Biochemist: The target is a bacterial DUF4911 domain-containing protein: MYYSETIQKIYRMDRHKIHLLRFILEGYDGMAMARTLDPKKGRVIIHIAPGCEDDIEMLIKDLSKEIMIAQES

The starting minibinder is: SSRRSSLLYMLAERVKRLVEKYGEYYKDPKAKKFLELILSFVEEIAKKKKEISARNLFRILVLAESTEDKEVFLKKVREILSQ

Co-folded model of the target and the binder:
Amino acid sequence: MYYSETIQKIYRMDRHKIHLLRFILEGYDGMAMARTLDPKKGRVIIHIAPGCEDDIEMLIKDLSKEIMIAQES
Amino acid sequence: SSRRSSLLYMLAERVKRLVEKYGEYYKDPKAKKFLELILSFVEEIAKKKKEISARNLFRILVLAESTEDKEVFLKKVREILSQ
Repeated sequence: MYYSETIQKIYRMDRHKIHLLRFILEGYDGMAMARTLDPKKGRVIIHIAPGCEDDIEMLIKDLSKEIMIAQES
Repeated sequence: SSRRSSLLYMLAERVKRLVEKYGEYYKDPKAKKFLELILSFVEEIAKKKKEISARNLFRILVLAESTEDKEVFLKKVREILSQ
């Protein structure tokens, strides 16, 4: 099954900013994509391509200086 | 060197492709305006080879959602980048 080759991390963030996170991640072509798990609670899953974990972690850490976003799992 | 790892250059090229690829943004006037503002930022500011953090890019995206006038938007963008 090819669908499980990404690394998946769940985040909580400001629900009104999820679309901006998705927009930013689309700019990083092929590294990650975000999908909304619970739009009312601001829960999103980020699917990360193998080898891109550190880059995505640094991106989220930088964003956390501006918005509330924290890894849930 | 300014060329090899500038987040701004990576995002500028991706924003251009997203605008071209996601024509569905043009079905919603708000999304269209947002993309036009972001493209104006990319064209005016990014071509000067200024580096921008993901943090500041996020602030500019938020600003683009709340600002309708291009001149006002770009003035505020310059304030963000001059900090």

Structural biologist: All structures and binding outcomes here are computed predictions, not laboratory measurements.

Biochemist: What do the binder mutations L61→F and V62→S do?

Structural biologist: L61 touches target L20, F23 and I24; V62 touches target K17. The predicted effect is neutral, so the parent stays. Phenylalanine keeps leucine's partners, perhaps explaining the tolerance, while serine grazes target K17 and L20.

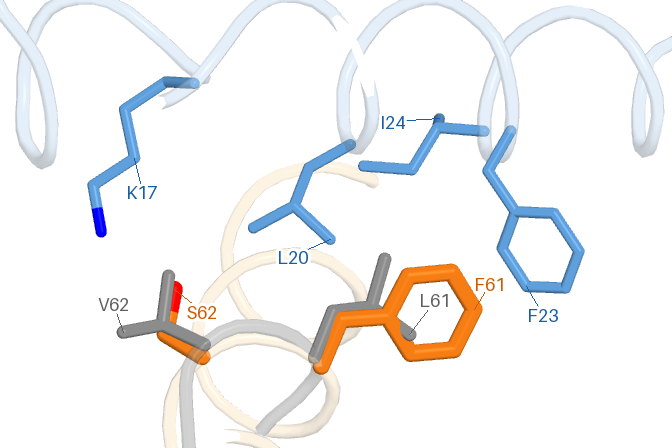
L61→F and V62→S, old side chains gray and new orange, with target K17, L20, F23 and I24 in blue. These views use one predicted model apiece and draw its polar contacts as dashes; only those that persist from model to model count as bonds in the text.

Biochemist: And F58→R with V62→I?

Structural biologist: Both sit on helix 3 against target K17, with F58 also reaching target L20, I24, L63 and I67. The predicted effect is strongly negative. No reliable pose emerges; arginine's charge probably suits this greasy patch poorly.

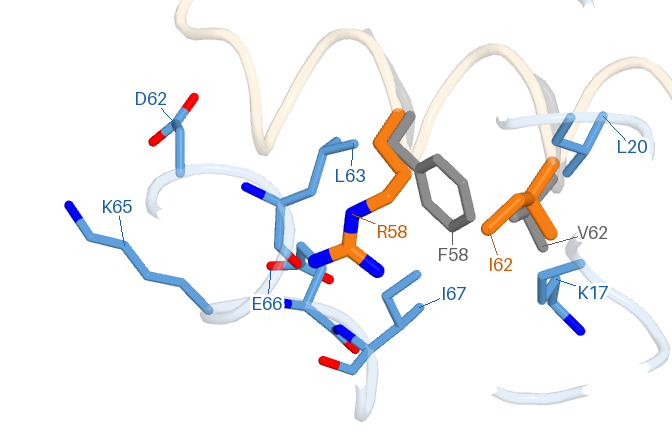
F58→R and V62→I, overlaid on the parent's pose, with target K17, L20, L63 and I67.

Biochemist: What about F58→M and E65→I?

Structural biologist: F58 occupies that patch, while E65 hydrogen-bonds to target H19. Here the predicted effect is negative. The binder's placement is uncertain, so contacts cannot explain why.

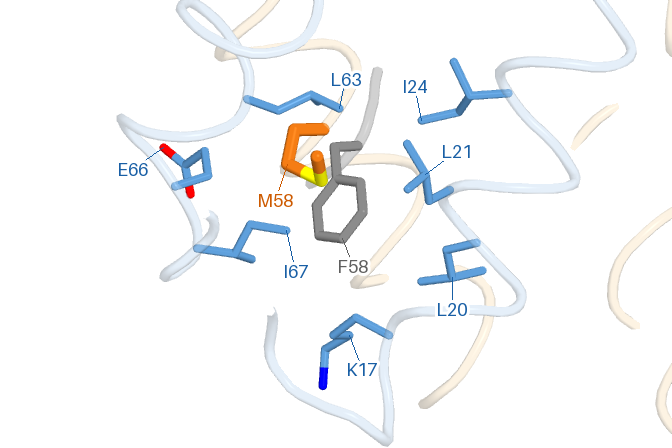
F58→M, overlaid on the parent's pose, with target L20, I24, L63 and I67.

Biochemist: V15→R with R59→L?

Structural biologist: V15 touches target F23, and R59 forms a salt bridge with target E66. The predicted effect is neutral. R15 finds no stable partner and leucine loses the bridge, but new contacts, including binder R3 pairing with target D55, may compensate.

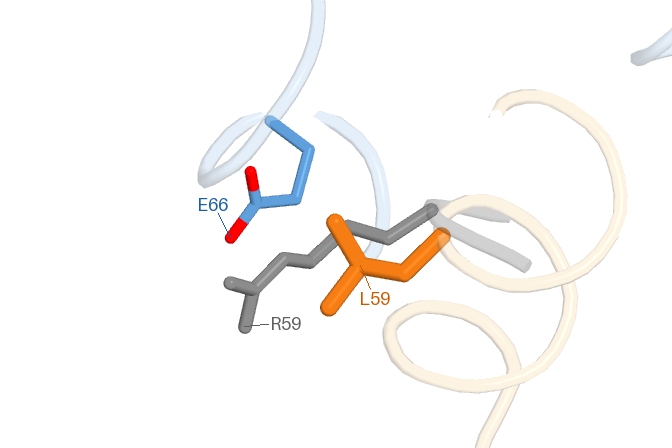
R59→L beside target E66.

Biochemist: How about L11→S with L61→F?

Structural biologist: L11 rests on target G27 and Y28, L61 on target L20, F23 and I24. The predicted effect is strongly positive, and this design becomes the parent. The binder shifts: S11 disengages, F61 keeps only target L20, and binder R17 and K21 bridge to target D29 and E26. Since F61 appeared in a neutral design, removing L11 may permit the shift, though that mutation is never isolated.

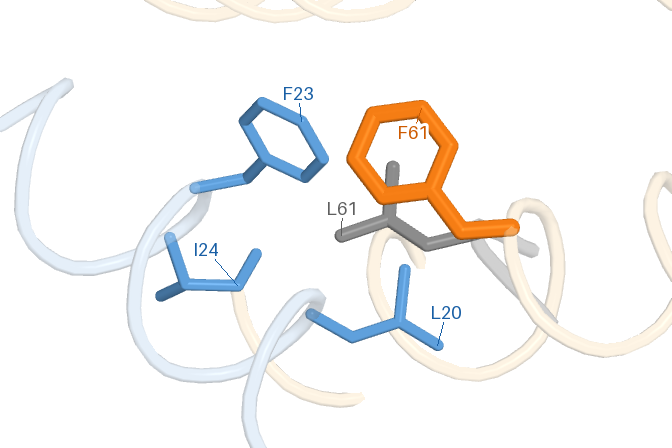
L61→F with target L20, F23 and I24.

Biochemist: On that parent, L7→Y and L18→M?

Structural biologist: Loop residue L7 nestles among target Y28, M31, D55 and L59, with a backbone hydrogen bond to Y28. L18, on helix 1, covers target E26 and G27. The predicted effect is negative. Y7 only brushes Y28, suggesting it is too bulky, and M18 meets target F23 and G27.

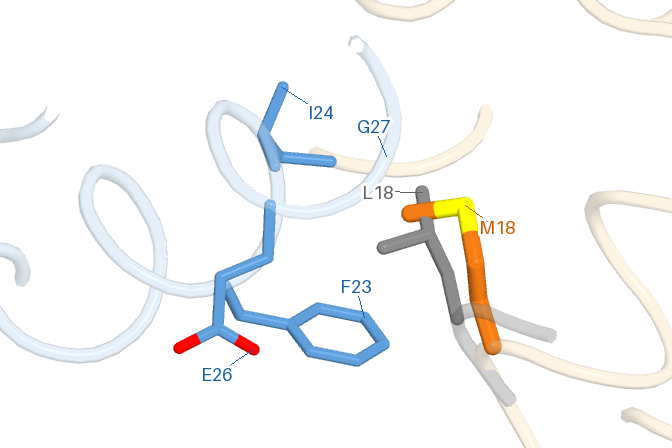
L18→M with target F23, E26 and G27.

Biochemist: L8→F together with L57→F?

Structural biologist: L8 touches target M58, L59 and D62; L57 touches target I24. This pair has a strongly negative predicted effect. F8 loses D62, F57 adds target F23, and binder R17 and R55 lose bridges to target D29 and E66. The larger rings may unseat the binder.

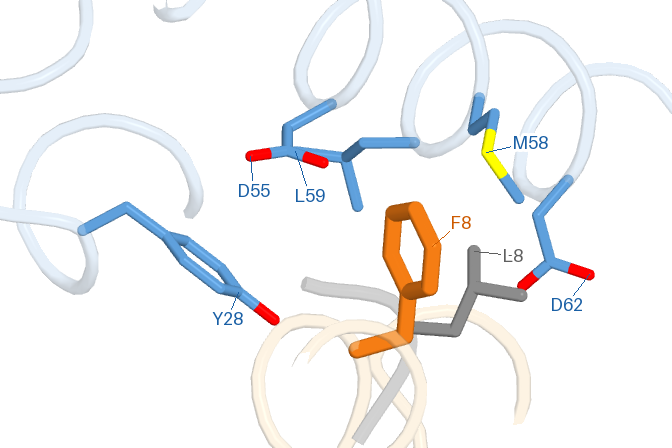
L8→F with target M58, L59 and D62.

Biochemist: What happens with L18→K and R55→F?

Structural biologist: L18 covers target E26 and G27, while R55 pairs with target D62 and E66. The predicted effect is negative. Both replacements still pack there, but phenylalanine cannot form salt bridges, and binder R17 and K21 lose theirs too. Poorer charge pairing is a plausible cause.

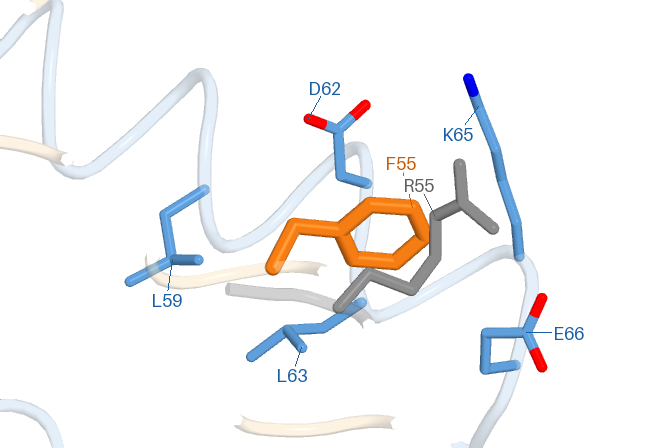
R55→F with target D62, L63 and E66.

Biochemist: And L18→F with E65→D?

Structural biologist: L18 has those same partners, and E65 hydrogen-bonds to target H19. The predicted effect is strongly negative. F18 moves onto target F23 and I24, and D65 loses contact, probably because aspartate is too short.

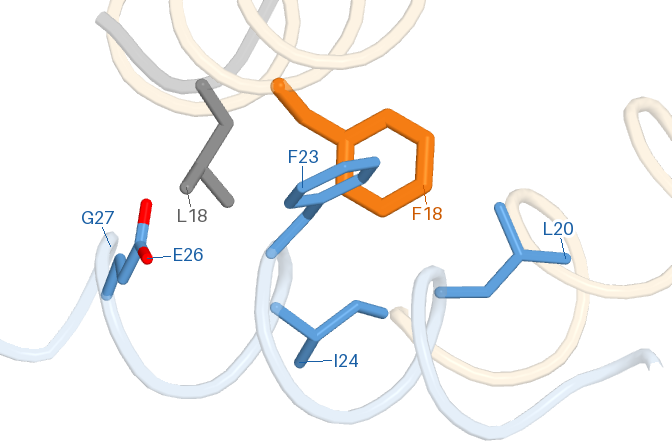
L18→F with target F23, I24, E26 and G27.

Biochemist: Y26→I and F58→L?

Structural biologist: Y26 hydrogen-bonds to target H19; F58 touches target K17, L20, L63 and I67. The predicted effect comes out neutral. I26 disengages, but leucine retains most of the hydrophobic patch and adds target I24, which may suffice.

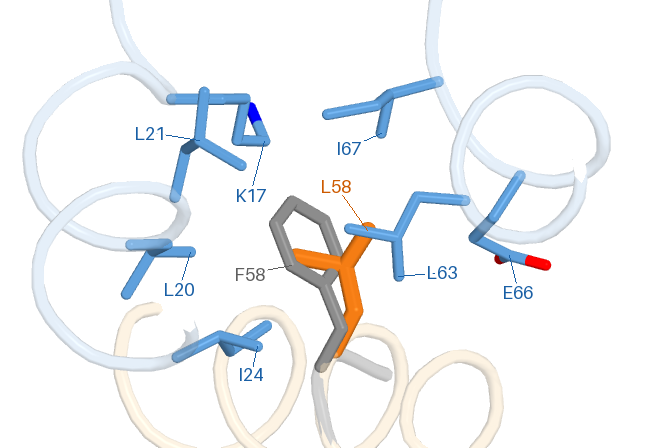
F58→L with target L20, I24, L63 and I67.

Biochemist: What about L7→I and E65→P?

Structural biologist: L7 sits by target Y28 and M31, and E65 bonds to target H19. Their replacement has a negative predicted effect. I7 keeps leucine's contacts and adds target M58. Proline loses the hydrogen bond and may distort helix 3, making it the likelier cause.

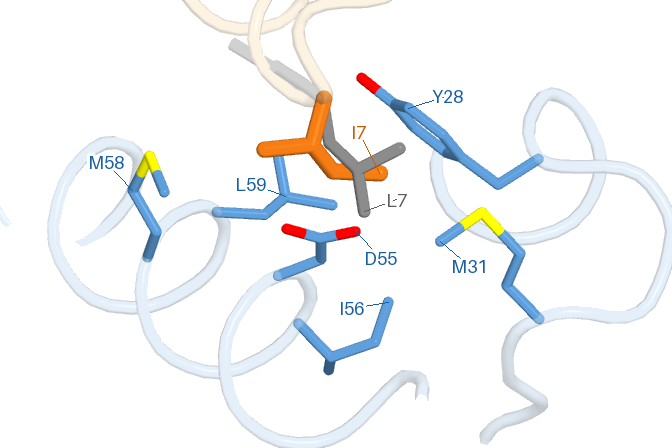
L7→I with target Y28, M31, D55 and M58.

Biochemist: M10→V with R14→K?

Structural biologist: M10 touches target I24 and Y28; R14 lies against Y28 and hydrogen-bonds to target G27's backbone. The predicted effect is negative. V10 loses I24, and K14 keeps the bond but leaves Y28. The smaller side chains seem to cover this surface less well.

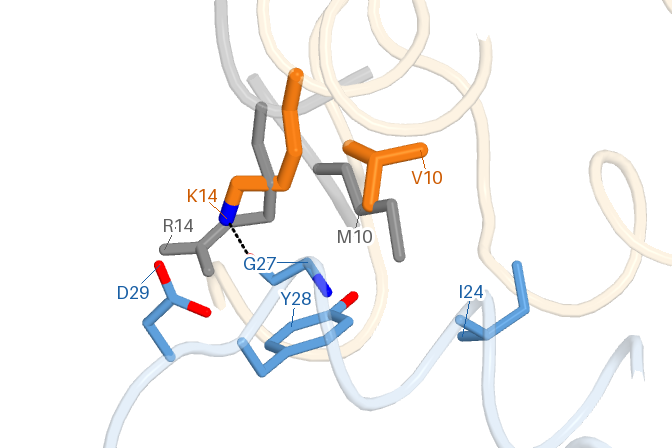
M10→V and R14→K with target I24, G27 and Y28.

Biochemist: And R14→F with L18→Q?

Structural biologist: Both original residues touch target G27, where R14 makes its hydrogen bond. The predicted effect is strongly negative. F14 packs but cannot donate that bond. Q18 bonds to the backbone of target F23 and G27, perhaps too little to repay burying a polar group.

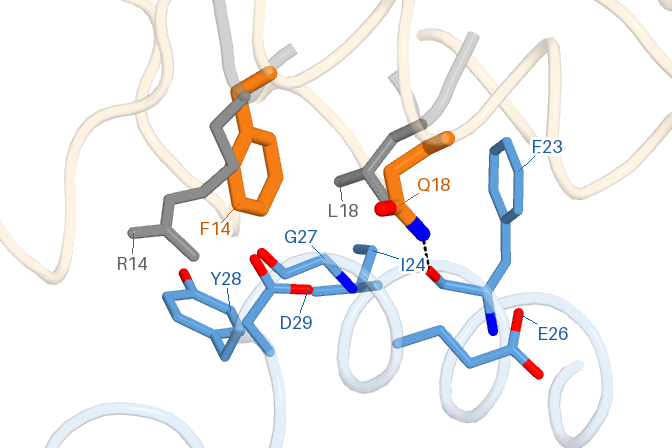
R14→F and L18→Q with target F23, G27 and Y28.

Biochemist: How do L7→I and Y22→V fare?

Structural biologist: L7 touches target Y28, M31, D55 and L59; Y22 touches target L20 and F23. The predicted effect is positive, making this the new parent. I7 trades target L59 for M58, V22 keeps F23, and binder F61 regains target F23 and I24. Valine may give that ring room, though neither mutation is tested alone.

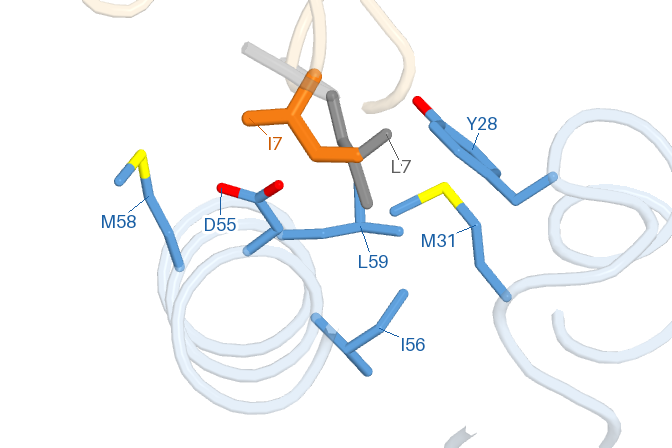
L7→I with target Y28, M31, M58 and L59.

Biochemist: S5→N and Y25→W?

Structural biologist: Neither position steadily contacts the target in this parent. The predicted effect is neutral, presumably because the replacements stay out of contact too.

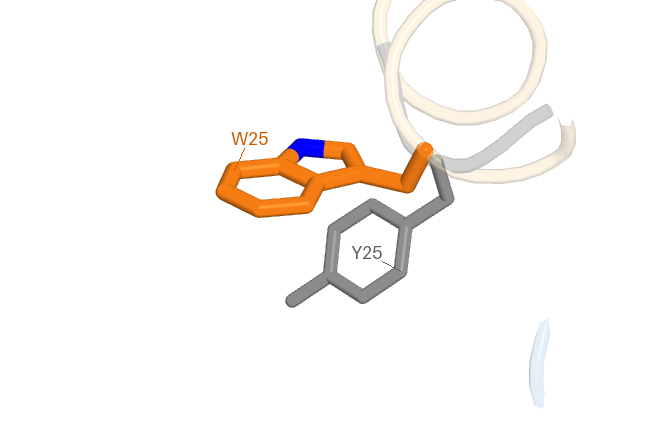
Y25→W, with no target residue near enough to draw.

Biochemist: What about I7→L with M10→I?

Structural biologist: Both touch target Y28, and I7 also meets target M31, D55 and M58. The predicted effect is strongly negative. L7 loses M58 and Y28, including the backbone bond, while I10 adds target G27. Leucine made that bond earlier, so branched I10 may be displacing the loop.

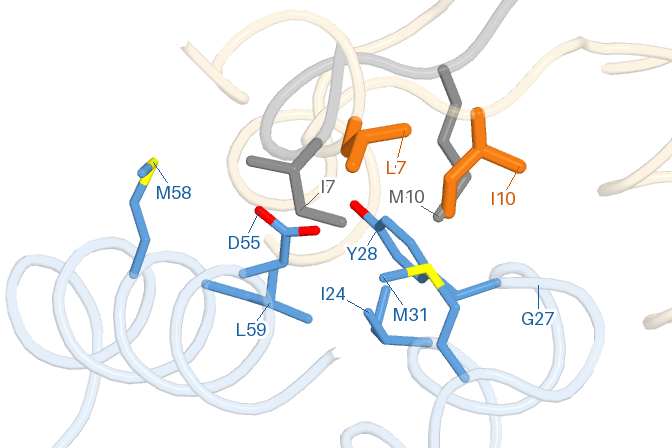
I7→L and M10→I with target G27, Y28, M31 and D55.

Biochemist: I7→M with K21→Y?

Structural biologist: I7 holds that site, and K21 bridges to target E26 and D29. A strongly negative effect is predicted. M7 only skims the site, and Y21 touches E26 without pairing charges. Either loss could matter.

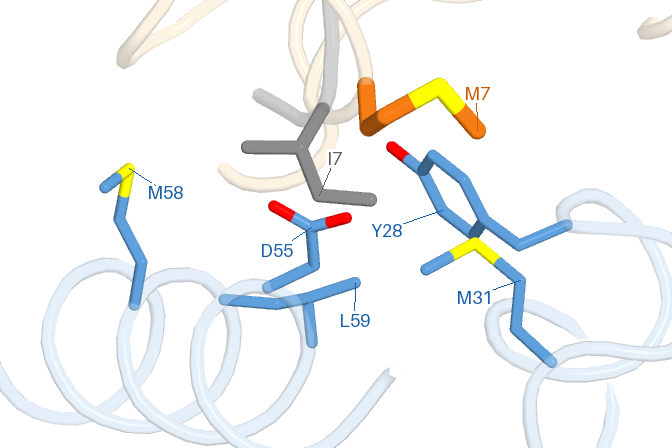
I7→M with target Y28, M31 and D55.

Biochemist: And R59→E with F61→L?

Structural biologist: R59 pairs with target E66; F61 covers target L20, F23 and I24. The predicted effect is negative. E59 probably repels E66, and binder L61 and F58 both lose I24.

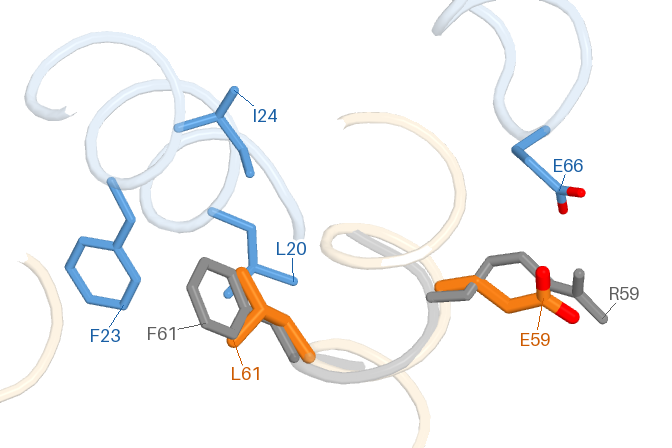
R59→E and F61→L with target L20, F23, I24 and E66.

Biochemist: Which design is best overall?

Structural biologist: The one carrying L7→I, L11→S, Y22→V and L61→F. Their combined predicted effect is strongly positive against the start, with a confidently modelled interface: SSRRSSILYMSAERVKRLVEKVGEYYKDPKAKKFLELILSFVEEIAKKKKEISARNLFRIFVLAESTEDKEVFLKKVREILSQ

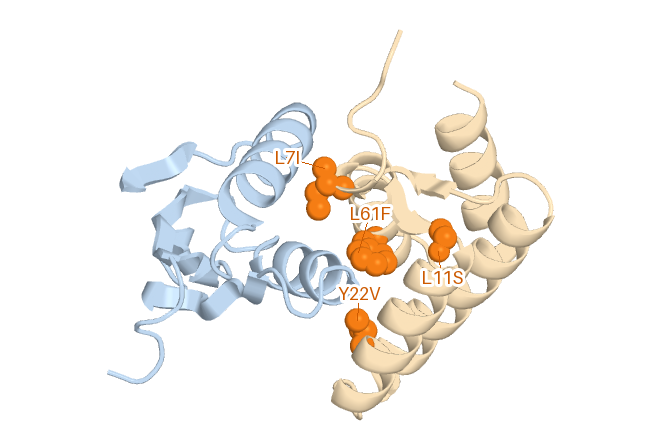
The final complex, target pale blue and binder pale orange, with mutated side chains as orange spheres.

Biochemist: What does this target want from a binder?

Structural biologist: The predictions favor hydrophobic packing edged by positive charges. Binder F58 and F61 cover the patch around target L20 and I24, with leucine apparently tolerated at 58. Binder L18 and a compact V22 meet target F23, while I7, L8 and M10 cover the surface around target Y28 and M58. Binder position 11 can be small and polar.

At the edges, binder K21, R55 and R59 pair with target E26, D29, D62 and E66. Binder R14 hydrogen-bonds to target G27, and binder E65 to target H19.

Because mutations come in pairs, individual preferences are inferences. Still, the predictions argue against aromatic bulk at binder positions 7, 8, 14, 18 and 57, charge at 58, an acid at 59, losing the positive charge at 21 or 55, and replacing M10 or E65.